Scientist: The target is a DUF732 domain-containing protein from Vibrio: MKKSVTFRLIALALTLFTGTQAMALTVNPPPTTETFIQQARCGGYAAFLAKEANIPQYQDRMFKHIEQAAMTTLALNPDLTEGEAVVTAASEAARQLGWEQANAFHSGNMQTHQKMIMSQYIEQCS

The starting antibody Fv, numbered sequentially along each chain, is: VH: QVQLVQSGAEVKKPGASVKVSCKASGYLFRLSLIHWVRQAPGQGLEWMGRIPQFFDDIKYAPRLQDRVTMTRDTSTSTVYMELSSLRSEDTAVYYCARFDSTSDQDRSYWGQGTTVTVSS VL: DVVMTQSPLSLPVTLGQPASISCKSSQSLDYLDMDMTENWFQQRPGQSPRRLIYETSKRASGVPDRFSGSGSGTDFTLKISRVEAEDVGVYYCMQKRDDPPTFGQGTRLEIK

Predicted starting complex, target first:
Amino acid sequence: MKKSVTFRLIALALTLFTGTQAMALTVNPPPTTETFIQQARCGGYAAFLAKEANIPQYQDRMFKHIEQAAMTTLALNPDLTEGEAVVTAASEAARQLGWEQANAFHSGNMQTHQKMIMSQYIEQCS
Amino acid sequence: QVQLVQSGAEVKKPGASVKVSCKASGYLFRLSLIHWVRQAPGQGLEWMGRIPQFFDDIKYAPRLQDRVTMTRDTSTSTVYMELSSLRSEDTAVYYCARFDSTSDQDRSYWGQGTTVTVSS
Amino acid sequence: DVVMTQSPLSLPVTLGQPASISCKSSQSLDYLDMDMTENWFQQRPGQSPRRLIYETSKRASGVPDRFSGSGSGTDFTLKISRVEAEDVGVYYCMQKRDDPPTFGQGTRLEIK
Repeated sequence: MKKSVTFRLIALALTLFTGTQAMALTVNPPPTTETFIQQARCGGYAAFLAKEANIPQYQDRMFKHIEQAAMTTLALNPDLTEGEAVVTAASEAARQLGWEQANAFHSGNMQTHQKMIMSQYIEQCS
Repeated sequence: QVQLVQSGAEVKKPGASVKVSCKASGYLFRLSLIHWVRQAPGQGLEWMGRIPQFFDDIKYAPRLQDRVTMTRDTSTSTVYMELSSLRSEDTAVYYCARFDSTSDQDRSYWGQGTTVTVSS
Repeated sequence: DVVMTQSPLSLPVTLGQPASISCKSSQSLDYLDMDMTENWFQQRPGQSPRRLIYETSKRASGVPDRFSGSGSGTDFTLKISRVEAEDVGVYYCMQKRDDPPTFGQGTRLEIK
């Protein structure tokens, strides 16, 4: 996983999205740490499907999920720049992607793992 | 509210190049994956390529990859499509678009179009 | 490239009547038995295209419920339950299963 500094920032991204900002009206659903994690995780699932299953449709979806997670990050932490919010969101999505890639590799059944991720994506992210 | 606003119409001679801009306004995003699609007069839609804002995964349609270049300027939230060695069959309306949206407030999936006319 | 073939190419319809447009792909658009990669667009006269249907059957935001999509594998359908005057335009199917994304030829819907 030497892709970028993105993977190294995952743990930092989780430390504190504790902004007291009442910006729920600019982000739907409401901006919470749980919402951020779900959005970024869905970005990671879409990234896995785009990359490992080679389905271009999921590339568009990955970017939308990361965009939403970045907006949630800004709502929770209004002192961040847009670039910092993007790195935070992309780092969490990349953590999920890396986790799924490792699980797929160790399982020895990439196709079964891809189907599982697709099913989880439909259930949790569509 | 995000909108995609394109540069104005252009008239070019064969062999020239054209560079069309697409700016995301209403501020919602430098993160967009922007697609370019063209439509010749009375014809259907032809996908030309896509460019992400932050990642290095630009993809061009195989038919056009020798002549098309897509770039972006992140400071202005603008992407560019440049088509070189223009021919009369490149006369078309050129659109930038976002194909997916997860927000009810984002109703602008396509720019307004840029007419490029290639004539002698 | 995946070829998307629409029929009919011209569709005159009486106001208030249903319309149906078929799109066939040259290869299956399924991924692991799931149909998630086929889309429909509408282009009204003089306007940019807009997305009607994504993931085969999901309506995009702001699309009236008289529009519905269905299909699987290689066969896909767009239906309009009651055609209204504002529905005049050209309809395109599109696949995003494989690169490059490809469109059907378009179906021109007209009021007769």

Colleague: All structures and effects on binding are computed predictions, presumably reasonable but not measured.

Scientist: The first step changes heavy proline 52 to asparagine and heavy phenylalanine 99 to tyrosine. Would this variant bind less well than the start?

Colleague: Yes, far less well, as predicted. Heavy Pro52 rests against target Phe63, and heavy Phe99 grazes target Asp60. The variant cannot be placed reliably, and neither mutation can be singled out.

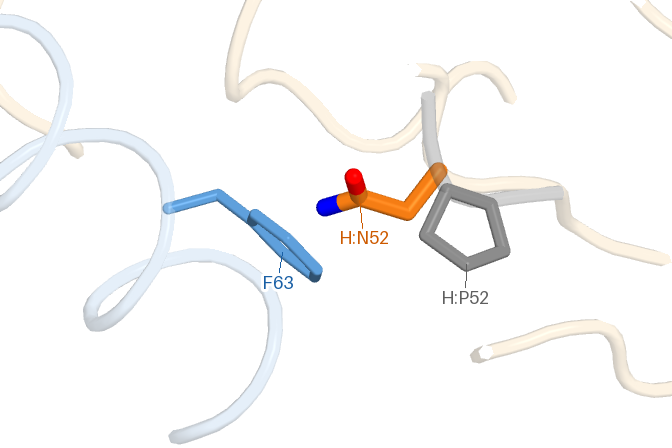
Heavy proline 52 to asparagine beside target Phe63, with the old side chain gray, the new one orange and the target blue. Here and below, any dashes link polar atoms that lie close in one sampled model; some don't hold up in repeat predictions, and the text doesn't count them.

Scientist: Does light aspartate 33 to glutamate undermine what the start already does well?

Colleague: No, it builds on it, improving predicted binding, and becomes the current lead. Both side chains form a salt bridge with target Lys115, and heavy Asp100 gains contact with target Lys64. Glutamate's extra methylene may let the charges pair more comfortably.

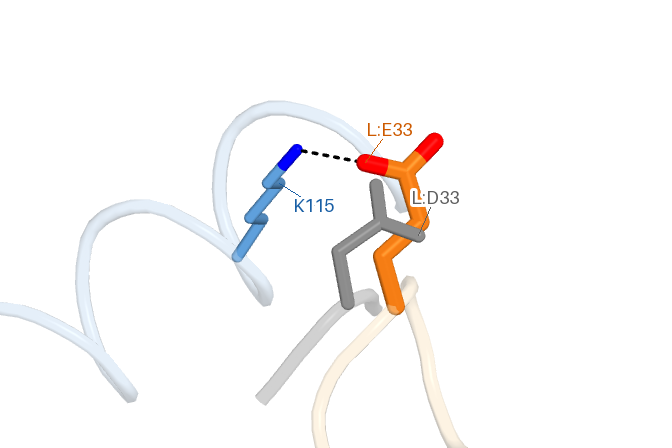
Light aspartate 33 to glutamate, with target Lys115.

Scientist: Does heavy tyrosine 27 to histidine improve binding, or is it a liability?

Colleague: It's a large predicted liability. Heavy Tyr27 lies against target Glu67, while the variant has no dependable binding position. Histidine's smaller ring may fill that space poorly.

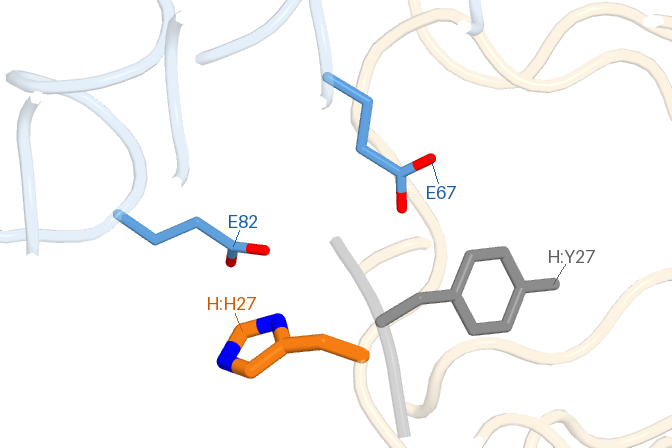
Heavy tyrosine 27 to histidine, overlaid near target Glu67 and Glu82.

Scientist: Would heavy phenylalanine 99 to asparagine, with heavy aspartate 106 to serine, bind less well than the current lead?

Colleague: Yes, predicted binding is far weaker. Heavy Asn99 keeps the contact with target Asp60 and adds a hydrogen bond to its backbone. But heavy Ser106 loses aspartate's salt bridges to target Arg61 and Lys64, and heavy Asp100 and Thr102 stop packing against that lysine. Lost charge pairing plausibly outweighs the new bond, though the mutations aren't separated.

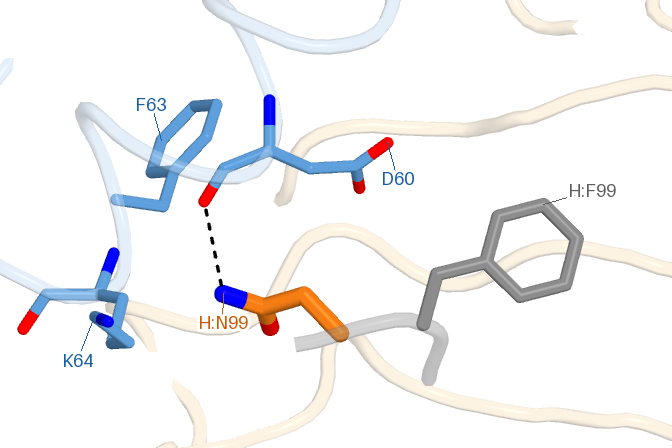
Heavy phenylalanine 99 to asparagine, with target Asp60, Phe63 and Lys64.

Scientist: Do heavy phenylalanine 54 to tyrosine and light tyrosine 31 to serine undermine the current lead?

Colleague: Yes, severely, and no trustworthy complex is predicted. Heavy Phe54 has no consistent contact, but light Tyr31 sits against target Ala53, Ile55 and Met118 and hydrogen-bonds to target Gln114. Serine is probably too small to cover that hydrophobic patch, although either mutation could contribute.

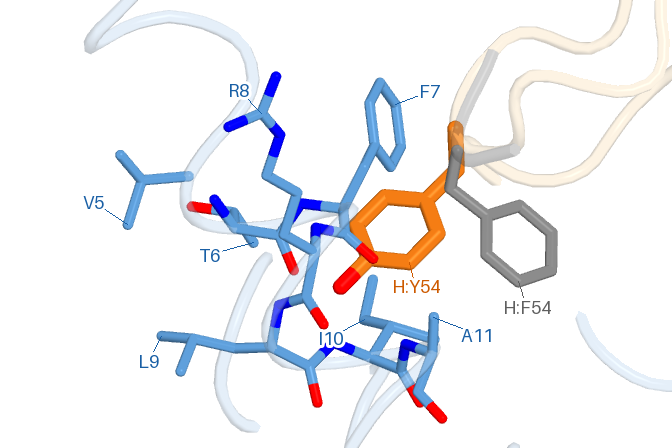
Heavy phenylalanine 54 to tyrosine, overlaid near target Val5 through Ala11.

Scientist: Are heavy phenylalanine 55 to leucine and light arginine 97 to glutamine an improvement or a liability?

Colleague: A major predicted liability. Heavy Phe55 meets target Phe63, while light Arg97 only brushes target Asn54, Ile55 and Pro56. Losing the aromatic pairing may matter, but the variant's placement is too uncertain to tell.

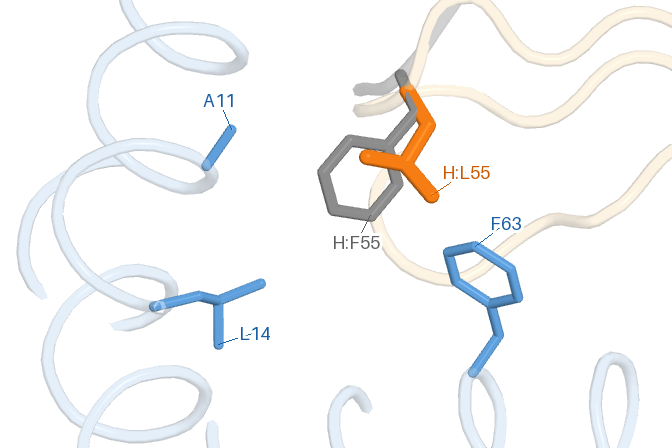
Heavy phenylalanine 55 to leucine, overlaid near target Ala11, Leu14 and Phe63.

Scientist: Would heavy serine 101 to arginine, with light aspartate 99 to alanine, bind less well?

Colleague: Yes, it is expected to bind far less well. Heavy Ser101 skims target Lys64, and light Asp99 leans on target Pro56. The new contacts are unclear, but arginine would bring bulk and positive charge toward an already basic helix.

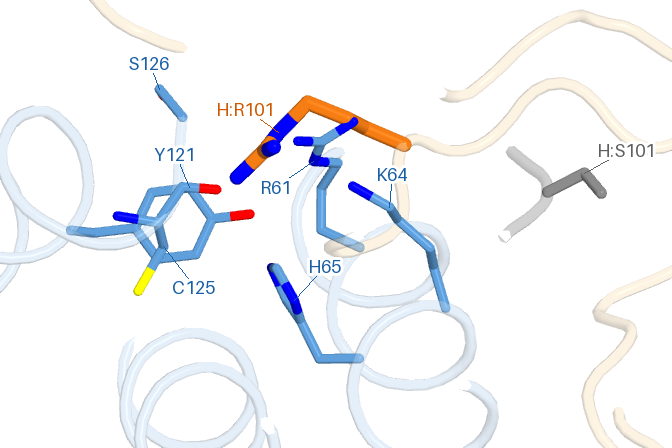
Heavy serine 101 to arginine, overlaid near target Arg61, Lys64 and His65.

Scientist: Do heavy leucine 28 to arginine and light asparagine 39 to arginine undermine the current lead?

Colleague: Yes, predicted binding drops sharply. Heavy Leu28 contacts target Glu67 and Glu82, and light Asn39 hydrogen-bonds to target Gln57. Either long arginine might crowd its site, but there is no reliable complex to show it.

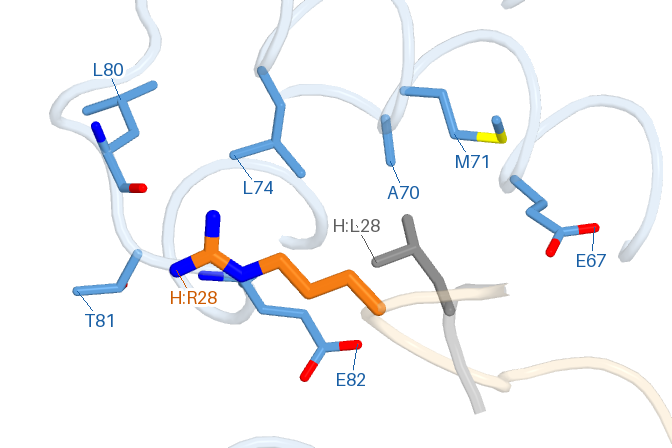
Heavy leucine 28 to arginine, overlaid near target Glu67, Met71 and Glu82.

Scientist: Does heavy aspartate 106 to tryptophan improve binding, or is it a liability?

Colleague: It's a severe predicted liability, leaving no convincing placement. A bulky, neutral ring cannot replace heavy Asp106's salt bridges to target Arg61 and Lys64. The variant with small serine also fares badly, which suggests the charge itself matters.

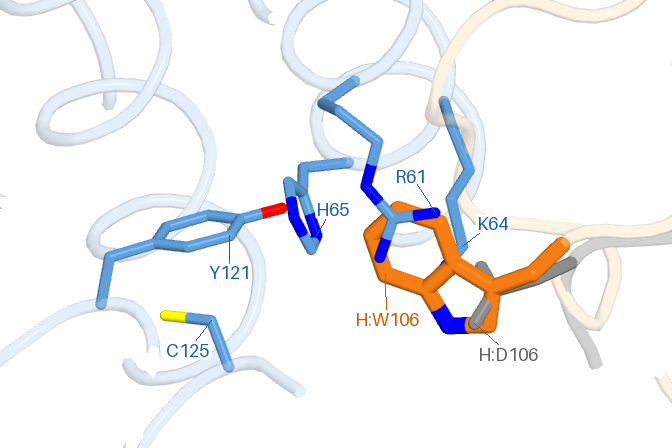
Heavy aspartate 106 to tryptophan, overlaid near target Arg61, Lys64 and His65.

Scientist: Would heavy threonine 102 to leucine, with light tyrosine 31 to phenylalanine, bind less well?

Colleague: Yes, less well in the prediction. Heavy Thr102 contacts target Lys64, Glu67 and Gln68, hydrogen-bonding to the glutamate; leucine instead lies against target Arg61, Lys64 and His65. Light Phe31 keeps the hydrophobic patch and adds target Leu49, but loses the bond to target Gln114. Either missing hydroxyl could explain the decline.

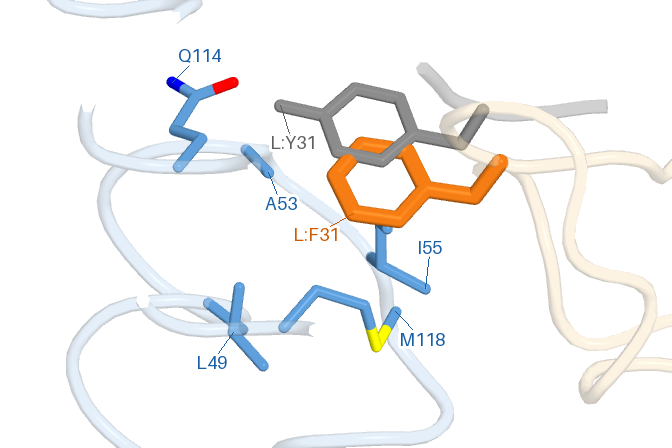
Light tyrosine 31 to phenylalanine, with target Leu49, Ala53, Ile55, Gln114 and Met118.

Scientist: Does heavy arginine 30 to aspartate undermine what the current lead does well?

Colleague: Yes, it greatly weakens computed binding. Heavy Arg30 forms a salt bridge with target Glu82. Aspartate would presumably repel that glutamate, though the variant's own contacts are uncertain.

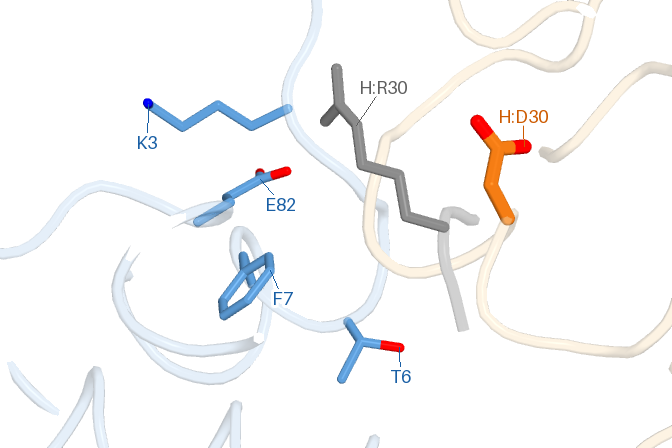
Heavy arginine 30 to aspartate, with target Lys3, Thr6, Phe7 and Glu82.

Scientist: Is heavy phenylalanine 54 to tyrosine, on its own, an improvement or a liability?

Colleague: A predicted liability. Tyrosine reaches target Val86 where phenylalanine has no steady partner, so the contacts don't explain the loss. The earlier step pairing it with light Ser31 falls further, suggesting that serine does additional harm.

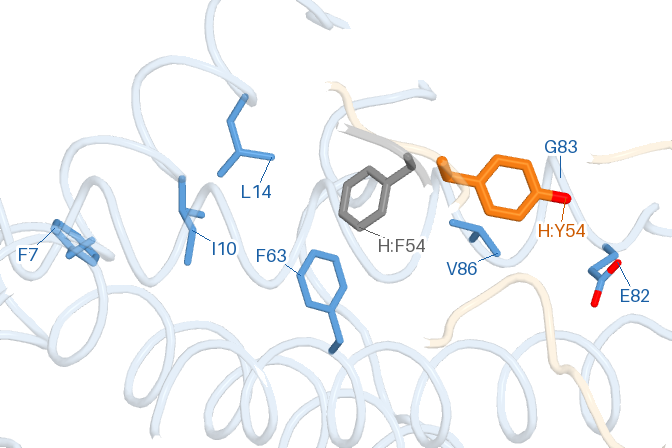
Heavy phenylalanine 54 to tyrosine, with target Phe63, Glu82, Gly83 and Val86.

Scientist: Would heavy arginine 30 to leucine, with heavy threonine 102 to glycine, bind less well?

Colleague: Yes, modelled binding is far poorer, with no settled placement. Leucine cannot form the salt bridge to target Glu82, and glycine has no side chain to set against target Lys64, Glu67 and Gln68. Both losses may count.

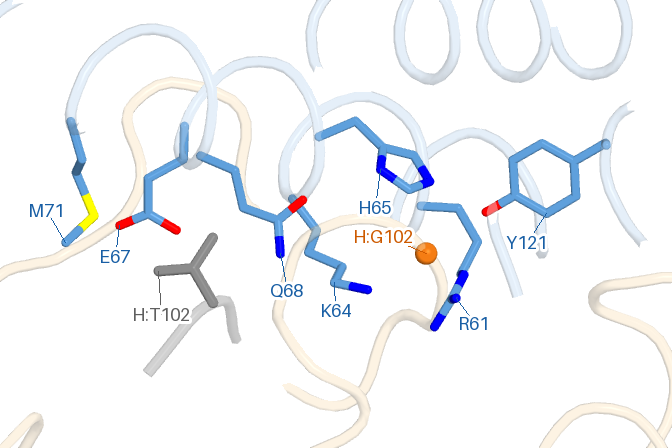
Heavy threonine 102 to glycine, overlaid near target Lys64, Glu67 and Gln68.

Scientist: Do heavy threonine 102 to asparagine and heavy aspartate 106 to proline undermine the current lead?

Colleague: Yes, badly, and no credible complex is predicted. Proline removes the charge that pairs with target Arg61 and Lys64 and may distort heavy CDR3. Asparagine might also miss threonine's hydrogen bond to target Glu67.

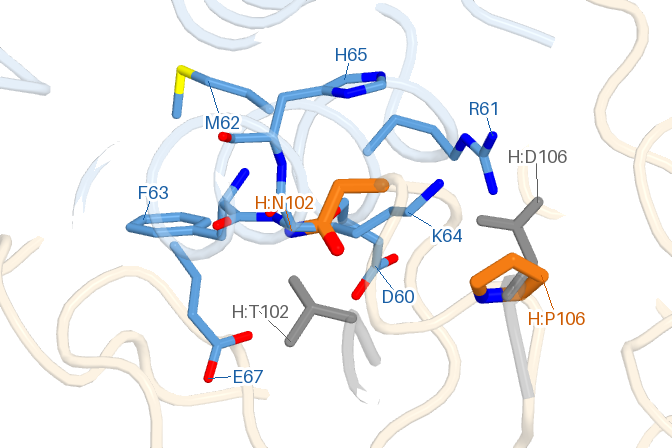
Heavy threonine 102 to asparagine and aspartate 106 to proline, overlaid near target Arg61, Lys64 and Glu67.

Scientist: Do heavy arginine 30 to lysine and heavy proline 52 to glutamine improve binding, or are they a liability?

Colleague: They improve predicted binding and join light Glu33 in the current lead. Heavy Lys30 touches target Glu82 without arginine's salt bridge, and heavy Gln52, like proline, rests against target Phe63. The antibody shifts: heavy Arg50 gains a salt bridge to target Asp60, heavy Phe54 meets target Gly83, and heavy Phe55 reaches target Val86. Meanwhile, heavy Leu31 leaves target Ile66 and Glu67, and heavy Leu33 leaves target Gln59. Better seating of heavy CDR2 may explain the gain, but neither mutation can take sole credit.

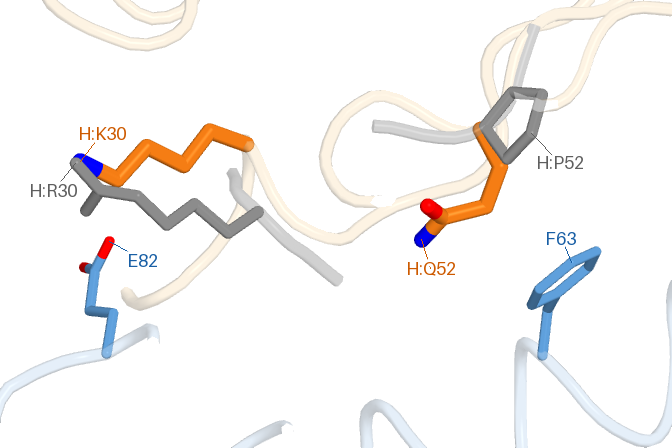
Heavy arginine 30 to lysine and proline 52 to glutamine, overlaid near target Phe63 and Glu82.

Scientist: Would heavy leucine 28 to isoleucine, with light proline 101 to leucine, bind less well than this lead?

Colleague: Yes, predicted binding is far weaker, with no reliable placement. Heavy Leu28 only grazes target Glu82, as light Pro101 does target Gln57. Such faint contacts don't explain the drop; altered loop shape might.

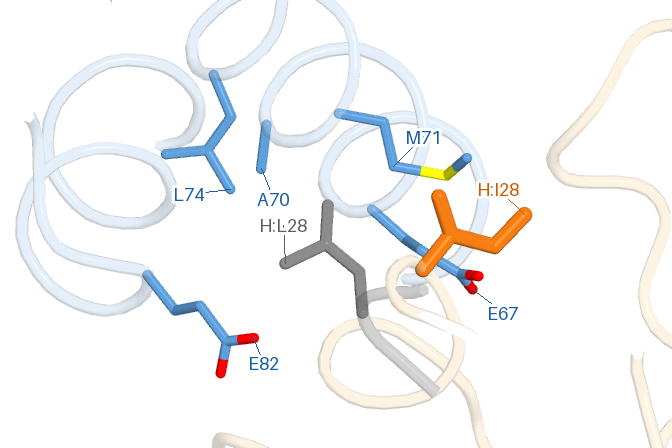
Heavy leucine 28 to isoleucine, overlaid near target Glu67, Met71 and Glu82.

Scientist: Does heavy threonine 102 to histidine undermine the current lead?

Colleague: Yes, the predicted loss is large. Heavy Thr102 now contacts target Lys64 and His65 and hydrogen-bonds to target Gln68. Histidine touches target Lys64 and Gln68 without that bond. The antibody shifts and trades contacts, with heavy Leu31 regaining target Glu67 but heavy Phe54 losing target Gly83, among others. The ring may be too bulky for threonine's site.

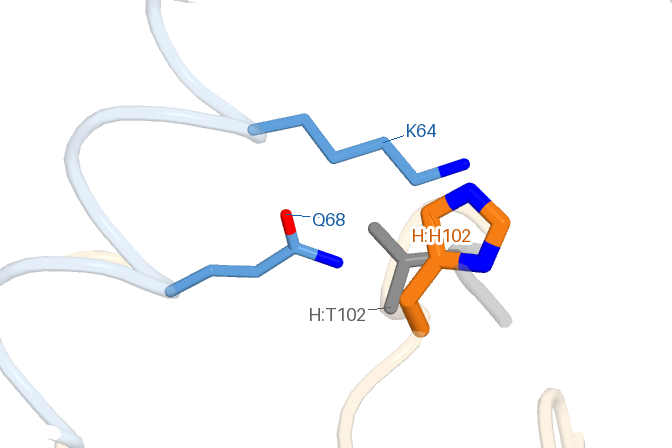
Heavy threonine 102 to histidine, overlaid near target Lys64 and Gln68.

Scientist: Which design ranks best overall?

Colleague: The one with light Glu33, heavy Lys30 and heavy Gln52. Its predicted binding is far better than the start's, with moderate confidence in the interface: VH: QVQLVQSGAEVKKPGASVKVSCKASGYLFKLSLIHWVRQAPGQGLEWMGRIQQFFDDIKYAPRLQDRVTMTRDTSTSTVYMELSSLRSEDTAVYYCARFDSTSDQDRSYWGQGTTVTVSS VL: DVVMTQSPLSLPVTLGQPASISCKSSQSLDYLEMDMTENWFQQRPGQSPRRLIYETSKRASGVPDRFSGSGSGTDFTLKISRVEAEDVGVYYCMQKRDDPPTFGQGTRLEIK

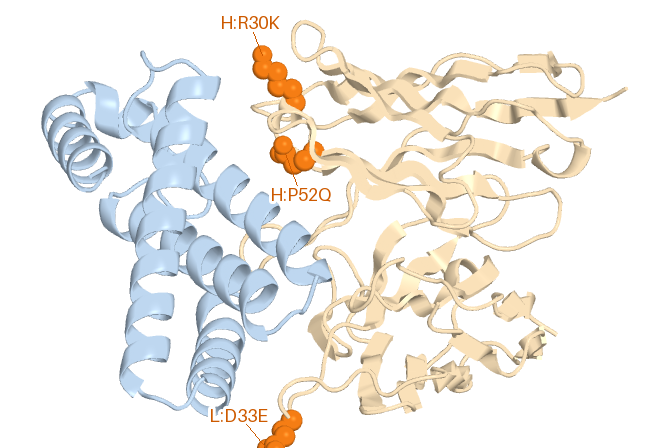
The whole final complex, with the target pale blue, the antibody pale orange and side chains that differ from the start as orange spheres.

Scientist: What does this target want from a binder?

Colleague: The predictions favor complementary charges along its helices: heavy Arg50 and light Lys96 at target Asp60, light Glu55 at target Arg61, heavy Arg98 at target Glu67, and light Glu33, rather than aspartate, at target Lys115.

They also favor hydrophobic cover. Heavy Phe54 and Phe55 together span target Phe63, Gly83 and Val86, helped by heavy Leu31 and Leu33. Light Tyr31 brings a ring and a hydrogen bond to the patch at target Ala53 and Ile55, while light Leu32 and Met34 cover target Met118. Heavy Lys30 and Gln52 are favored as a pair.

Finally, they favor keeping heavy Tyr27, small, polar heavy Thr102 and acidic heavy Asp106, although the tyrosine's packing and the aspartate's bridges appear only in earlier leads. They argue against an acid facing target Glu82, an added hydroxyl on heavy Phe54, and bulky replacements in heavy CDR3 beside target Lys64.